# Side-chain requirements of a nanobody against an actinomycete carrier domain

The target was a carrier domain-containing protein from Actinomycetes, possibly a single domain of it: MSLEREITEHIVSTYLPGTPADELEPTLDLFDSGVVSSLQLLELIEWLRSRYAIPVDDLALSPRSFRSVAAIREFVGNAQELSYARVDGE

The starting binder was a nanobody (VHH): EVQLVESGGGLVQPGRSLTLSCAASGFTFEDSIMGWYRQAPGKQRELVAAIENDVALYADSVKGRFTISRDNAKNSIYLQMNSLRPEDTALYYCARFRLTETVYTIVWGQGTQVTVSS

Co-folded model of the target and the binder:
Amino acid sequence: MSLEREITEHIVSTYLPGTPADELEPTLDLFDSGVVSSLQLLELIEWLRSRYAIPVDDLALSPRSFRSVAAIREFVGNAQELSYARVDGE
Amino acid sequence: EVQLVESGGGLVQPGRSLTLSCAASGFTFEDSIMGWYRQAPGKQRELVAAIENDVALYADSVKGRFTISRDNAKNSIYLQMNSLRPEDTALYYCARFRLTETVYTIVWGQGTQVTVSS
Repeated sequence: MSLEREITEHIVSTYLPGTPADELEPTLDLFDSGVVSSLQLLELIEWLRSRYAIPVDDLALSPRSFRSVAAIREFVGNAQELSYARVDGE
Repeated sequence: EVQLVESGGGLVQPGRSLTLSCAASGFTFEDSIMGWYRQAPGKQRELVAAIENDVALYADSVKGRFTISRDNAKNSIYLQMNSLRPEDTALYYCARFRLTETVYTIVWGQGTQVTVSS
């Protein structure tokens, strides 16, 4: 299952029930479009942290990283690559 | 300067209850998103509960057992923890969030230890 698909399915099931996953544009700004409120964006960020084991301090680096599916995919992919490099051999 | 001071932690037996308090200063309290994080030994900090105005959210692991509340007159938030389990053992942090189009920051308190053990 692709990272983008997994993120998209979570967002539509949680915040856009009844919307097919392939109808959510990866570049749609989730906050400006009203798909998520401020509190819901925090909830989404915490789901990402839990699902992909991302440290909180890394999440505080850029608000743009969470504005769209495409941005989230890029951020999580980069964080996972760094995590593999650090913990490989332990 | 933003200050968050947690209290109310302690050692309790499984199944018991605790109430955590966080006194806040240095910002406009009533419009803020506030919350509780926790960090268990060897794990990352995780969100437990957050509140904006009168709307709250909870981590799935604590839903039905924990309740966050806010008292604007005392510039304080609280976490009522019922039916405590050993896996709730952690250092609990009060947090204040700024989340805008351009800013995502979290300010942490010092933490208060909760230990749930037989």

The site was largely helical. The binder's second complementarity-determining region (CDR2) covered target Leu39 and Glu43, CDR3 lay against target Ser38, Leu41, Leu42 and Ile45, and the framework met target Glu46 and Arg49. Residues are numbered sequentially along each chain, without an antibody numbering scheme.

Each mutant was made from, and compared with, the best design so far, termed the working design. All structures and binding effects, however plausible, were computed and not measured.

## CDR2 and the base of CDR3

Changing Val55 to Gly in CDR2 left predicted binding about the same. Valine had rested against target Leu39, which glycine only grazed, so this hydrophobic contact appeared to contribute little. Val55 was kept.

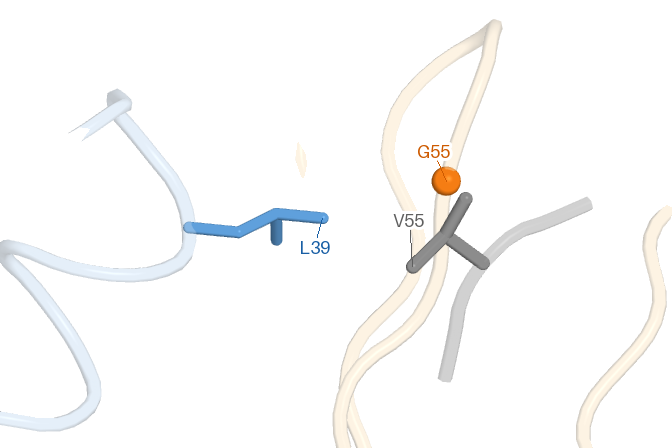
Val55 to Gly beside target Leu39, with the old side chain in gray, the new residue in orange and the target in blue. Here and below, any dashes link polar atoms that lie close in one sampled model; a bond that most other predictions lack is treated as absent in the text.

The mutant combining Ile51 to Met in CDR2 with Phe97 to Pro in CDR3 ranked better and became the working design. Met51 brushed target Leu39, whereas isoleucine had made no stable contact, and Pro97 lay against target Leu42 as phenylalanine had. Binder Tyr104 gained contact with target Leu61, while binder Tyr37 lost its hydrogen bond and packing with target Glu46. These mixed changes did not clearly explain the gain, and neither substitution could be credited alone.

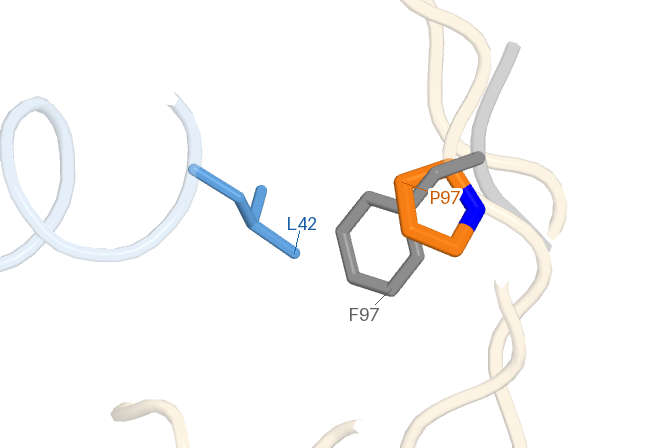
Phe97 to Pro beside target Leu42.

Ala56 to Ile with Leu57 to Phe, both in CDR2, made no appreciable difference to the ranking, and the pair was not retained. Position 56 remained at the fringe of target Leu39. Phe57 kept leucine's contact with target Glu43 but lost its packing with Leu39, a loss perhaps offset by a new salt bridge between binder Glu46 and target Arg49.

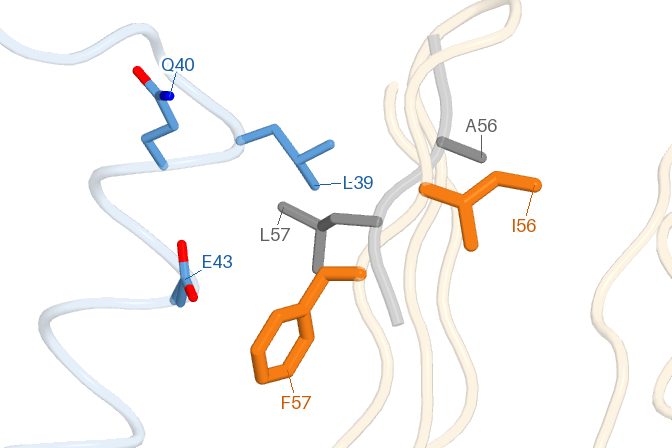
Leu57 to Phe and Ala56 to Ile with target Leu39, Gln40 and Glu43.

With Ala50 to Tyr in CDR2 and Pro97 to Leu in CDR3, predicted binding was far weaker. Ala50 had lightly touched target Leu39 and Leu42, and Pro97 had rested on Leu42, but the mutant could not be placed reliably. Two larger side chains may have crowded the same patch.

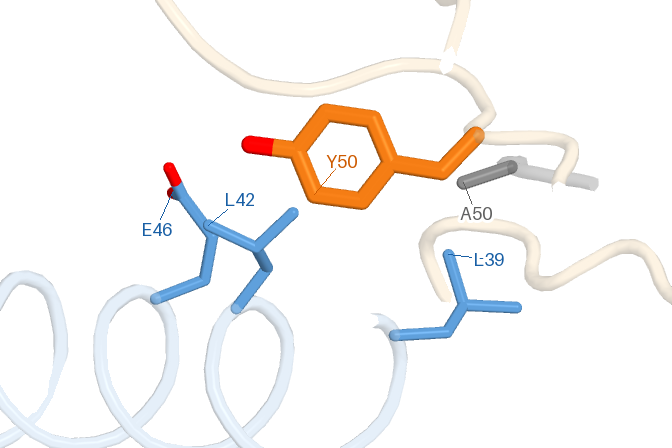
Ala50 to Tyr with target Leu39, Leu42 and Glu46.

## CDR3 and the target surface from Ser38 to Phe66

Leu99 to His and Tyr104 to Ile, both in CDR3, were together predicted to strengthen binding and were carried forward. Position 99 moved its contact from target Leu41 to Ser38. Tyr104 had lain against target Leu42, Ile45, Leu61 and Pro63, whereas Ile104 settled among Leu61, Ser62, Pro63 and Phe66 and formed a main-chain hydrogen bond with the Leu61 backbone. The smaller, branched side chain plausibly let the two backbones approach. Binder Thr102 also gained a backbone hydrogen bond to target Ser62, and binder Gln44 and Glu46 engaged target Arg49.

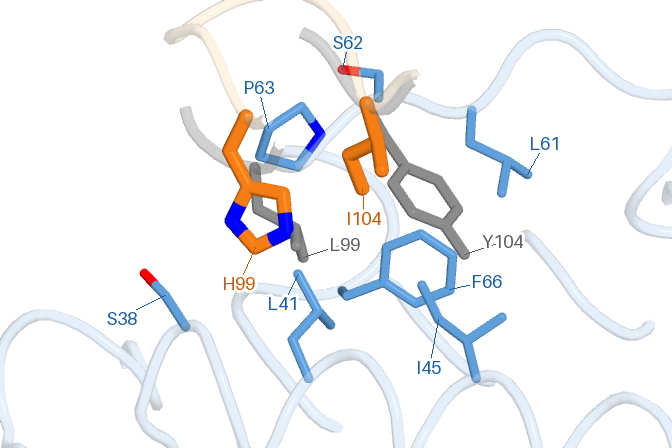
Tyr104 to Ile and Leu99 to His with target Ser38, Leu41, Ile45, Leu61, Ser62, Pro63 and Phe66.

## The loops around target Ser38 and Leu39

The modelled interaction became far weaker when CDR2 Glu52 was changed to Met. Glutamate had lain against target Leu39, and with methionine no dependable binding mode emerged. A hydrophobic neighbour was evidently not reason enough to remove the charge.

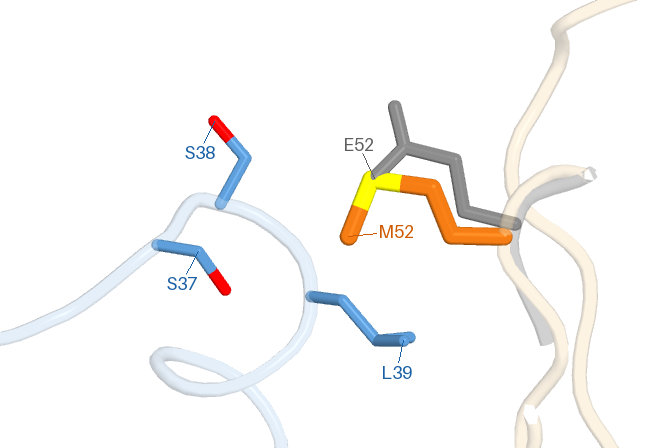
Glu52 to Met, superposed on the earlier pose, with target Ser37, Ser38 and Leu39.

Ile33 to Ala in CDR1, together with Tyr58 to Arg in CDR2, ranked far worse. Ile33 had spanned target Ser38 and Leu39, but alanine reached only Ser38, and Arg58 lost tyrosine's glancing contact with target Glu43. The binder shifted, gaining some contacts but losing those of its Leu47, His99 and Thr102 with target Leu42, Ser38 and Ser62, respectively. Reduced cover of Leu39 may have contributed, although the substitutions were not separated.

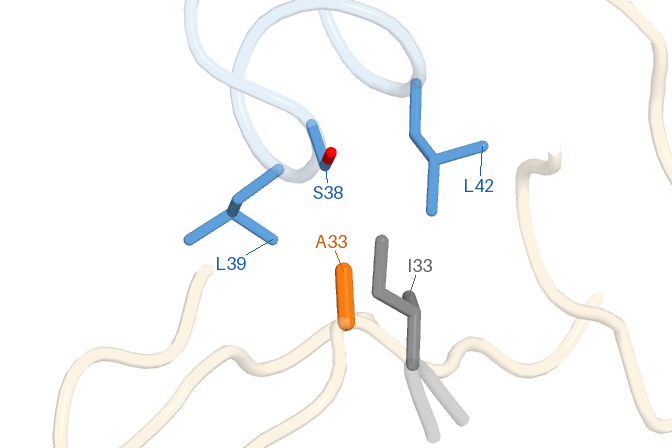
Ile33 to Ala with target Ser38, Leu39 and Leu42.

In CDR3, His99 to Leu with Thr102 to Gly was predicted to weaken binding. Leu99 contacted target Leu41 as well as Ser38, but Gly102 lost the backbone hydrogen bond to target Ser62 and only skimmed Pro63 and Arg67. Despite new contacts elsewhere, binder Ile104 lost its hold on target Leu61 and Ser62, including the main-chain bond. Glycine's flexibility may have loosened the loop.

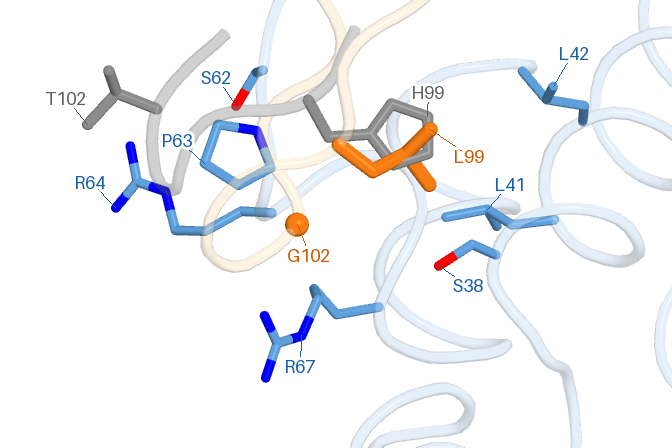
His99 to Leu and Thr102 to Gly with target Ser38, Leu41, Leu42, Ser62, Pro63, Arg64 and Arg67.

Substituting Glu52 to Trp in CDR2 made predicted binding far weaker. Where glutamate had met target Leu39, the large indole yielded no credible complex. Since flexible methionine had fared similarly, ring bulk alone was an unlikely explanation.

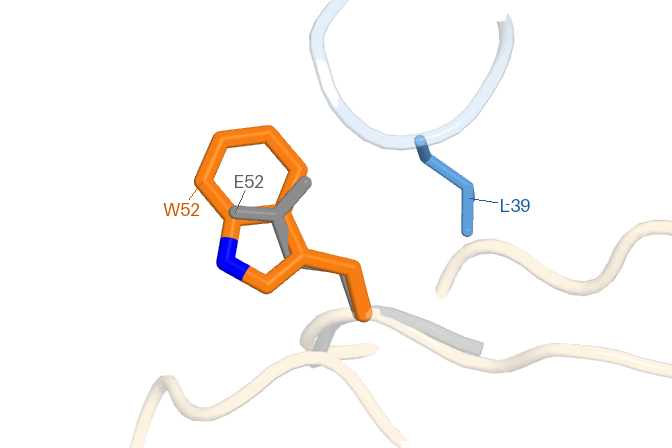
Glu52 to Trp, superposed on the earlier pose, beside target Leu39.

The mutant carrying Ala50 to Leu in CDR2 and His99 to Tyr in CDR3 ranked worse. Leu50 turned alanine's light contacts with target Leu39 and Leu42 into close packing. Tyr99 kept histidine's contact with target Ser38, added hydrogen bonds to it, and reached Leu42 and Pro63. However, binder Ile33 left target Ser38, and binder Glu46 lost its salt bridge to target Arg49. The added bulk may have bought local contacts at the expense of the wider fit.

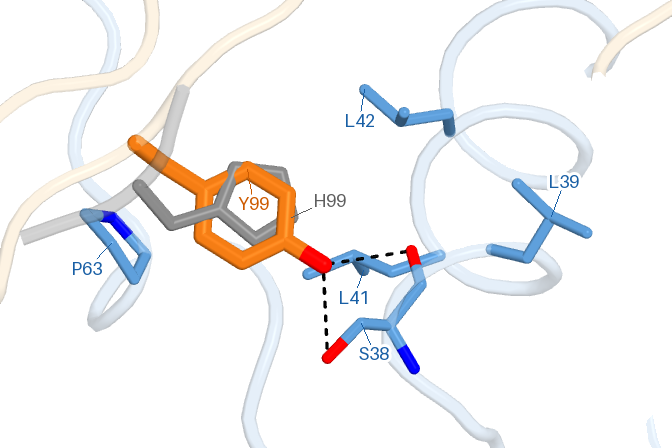
His99 to Tyr with target Ser38, Leu39, Leu41, Leu42 and Pro63.

Pairing Ile33 to Ser in CDR1 with Glu52 to Arg in CDR2 greatly weakened the modelled interaction. Both original residues had bordered target Leu39, and the mutant had no trustworthy orientation. Lost hydrophobic surface, the reversed charge or both could have been responsible.

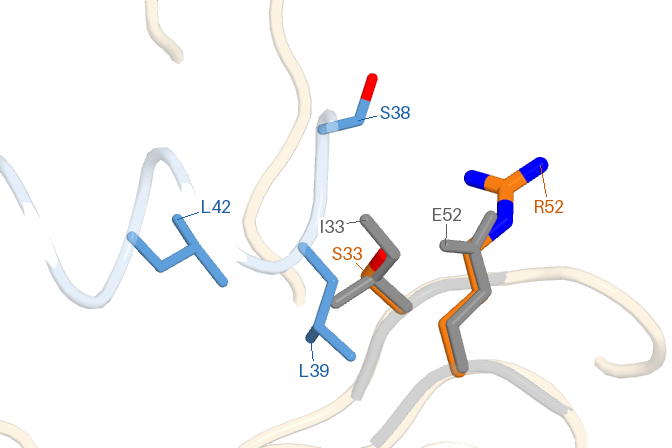
Glu52 to Arg and Ile33 to Ser, superposed on the earlier pose, with target Ser38, Leu39 and Leu42.

## Contacts near target Leu61 and Glu43

Reverting Ile104 to Tyr in CDR3 was predicted to weaken binding greatly. Tyrosine lay against target Leu42, Ile45 and Leu59, giving up the backbone bond to Leu61 and the packing with Leu61, Ser62, Pro63 and Phe66. Binder Gln44 and Glu46 also lost contacts with target Arg49. This single substitution isolated the value of isoleucine over tyrosine, at least with His99 present.

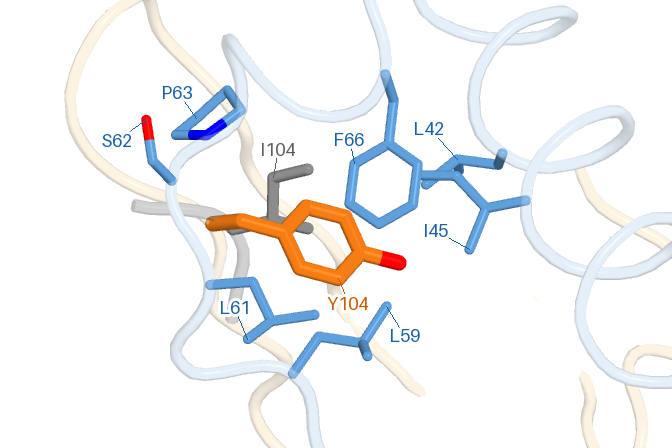
Ile104 to Tyr with target Leu42, Ile45, Leu59, Leu61, Ser62, Pro63 and Phe66.

Leu57 to Gly in CDR2 ranked far worse. Leucine had bridged target Leu39 and Glu43, both of which glycine scarcely reached. Unlike position 55, this position seemed to need a side chain, whether for packing or for restraining the backbone.

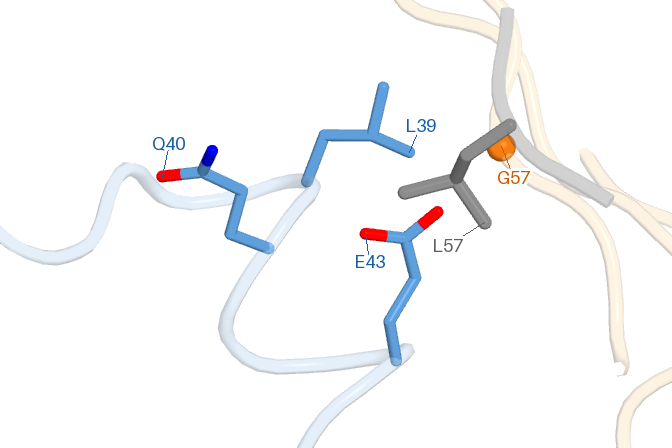
Leu57 to Gly with target Leu39, Gln40 and Glu43.

With Val103 to Glu in CDR3, predicted binding was stronger, and this mutant became the working design. Both residues made only marginal contact with target Leu61, Ser62 and Pro63, and the hydrogen bond from binder Thr102 to target Ser62 disappeared. The contacts did not explain the gain, but they suggested that this bond was dispensable.

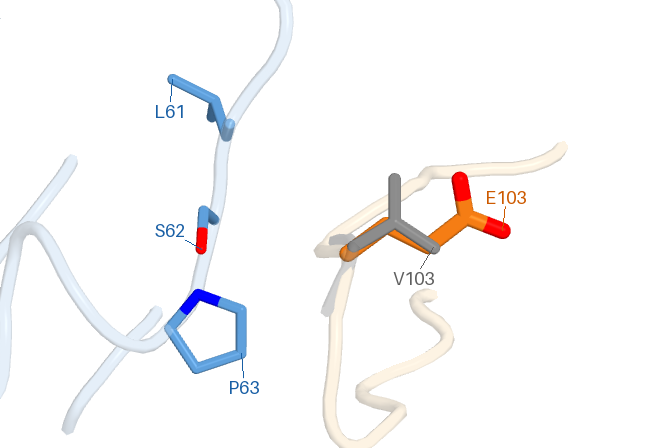
Val103 to Glu with target Leu61, Ser62 and Pro63.

Leu57 to Phe in CDR2, combined with Glu103 to Asp in CDR3, made the modelled interaction far weaker. Phe57 exchanged target Leu39 for target Glu46 while staying on Glu43, and the shorter Asp103 grazed only target Pro63. Phe57 had been tolerated alongside Ile56, so the aspartate or the changed background may have mattered.

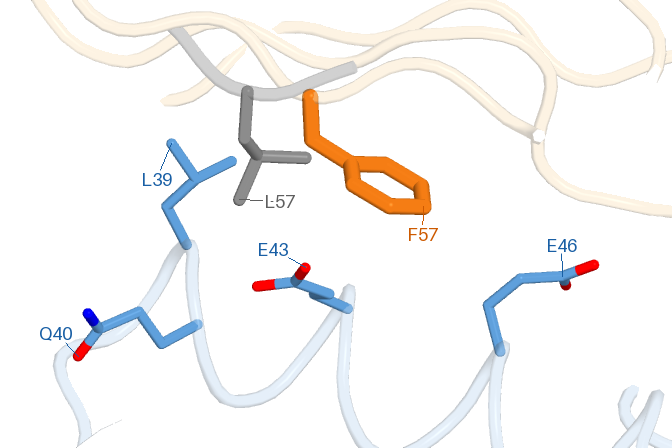
Leu57 to Phe with target Leu39, Gln40, Glu43 and Glu46.

The CDR3 substitutions Thr102 to Ser and Ile104 to Phe together ranked far worse. Position 102 remained peripheral. Phe104 lost the backbone bond to target Leu61 and lay against target Leu41, Leu42, Ile45, Ala60 and Pro63, while binder Arg45 lost its salt bridge to target Asp57. The resemblance to Tyr104 suggested that aromatic rings here drew the loop towards the helix and away from Leu61.

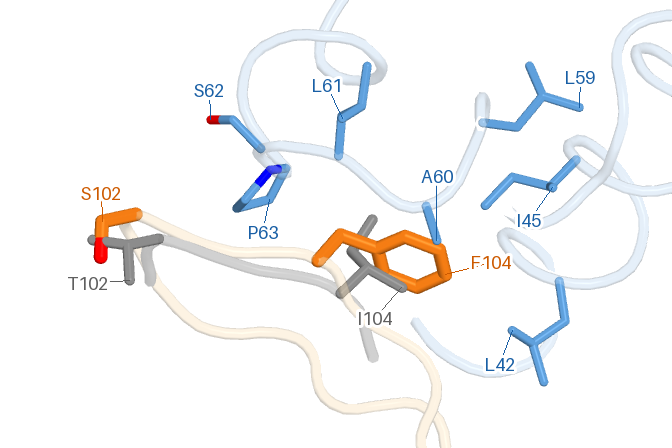
Ile104 to Phe and Thr102 to Ser with target Leu42, Ile45 and Leu59 through Pro63.

## The interface as a whole

The best design carried Ile51 to Met, Phe97 to Pro, Leu99 to His, Val103 to Glu and Tyr104 to Ile. It ranked far better than the start, and its interface was predicted with confidence.

Its sequence was: EVQLVESGGGLVQPGRSLTLSCAASGFTFEDSIMGWYRQAPGKQRELVAAMENDVALYADSVKGRFTISRDNAKNSIYLQMNSLRPEDTALYYCARPRHTETEITIVWGQGTQVTVSS

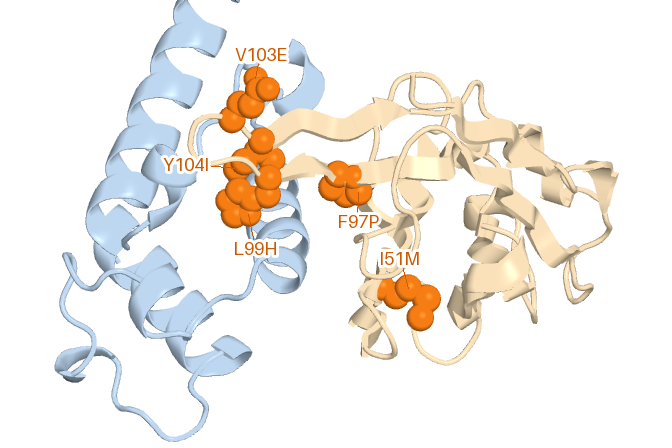
The final complex, with the target in pale blue, the binder in pale orange and the side chains that differ from the start as orange spheres.

The predictions favored a binder that covered target Leu39 and Leu42 while pairing with the backbone of target Leu61. The clearest preference was for a branched aliphatic residue, isoleucine, at binder position 104, against target Leu61, Ser62, Pro63 and Phe66. Around target Leu39, they favored hydrophobic Ile33 and Leu57 together with Glu52, for which no tested replacement was tolerated. Binder Pro97 and His99 met target Leu42 and Leu41, respectively, although they and Met51 were supported only by paired substitutions. Glutamate was preferred to valine at position 103 despite little contact. In the framework, which was not varied, Gln44, Arg45 and Glu46 made polar contacts with target Arg49, Arg45 paired with target Asp57, and Leu47 covered target Leu42.

The predictions disfavored aromatic residues at binder position 104, glycine at 57 and hydrophobic replacements at 52. Less certainly, because the substitutions came in pairs, they also argued against enlarging Ala50, shrinking Ile33, and placing arginine at 52, glycine at 102 or aspartate at 103.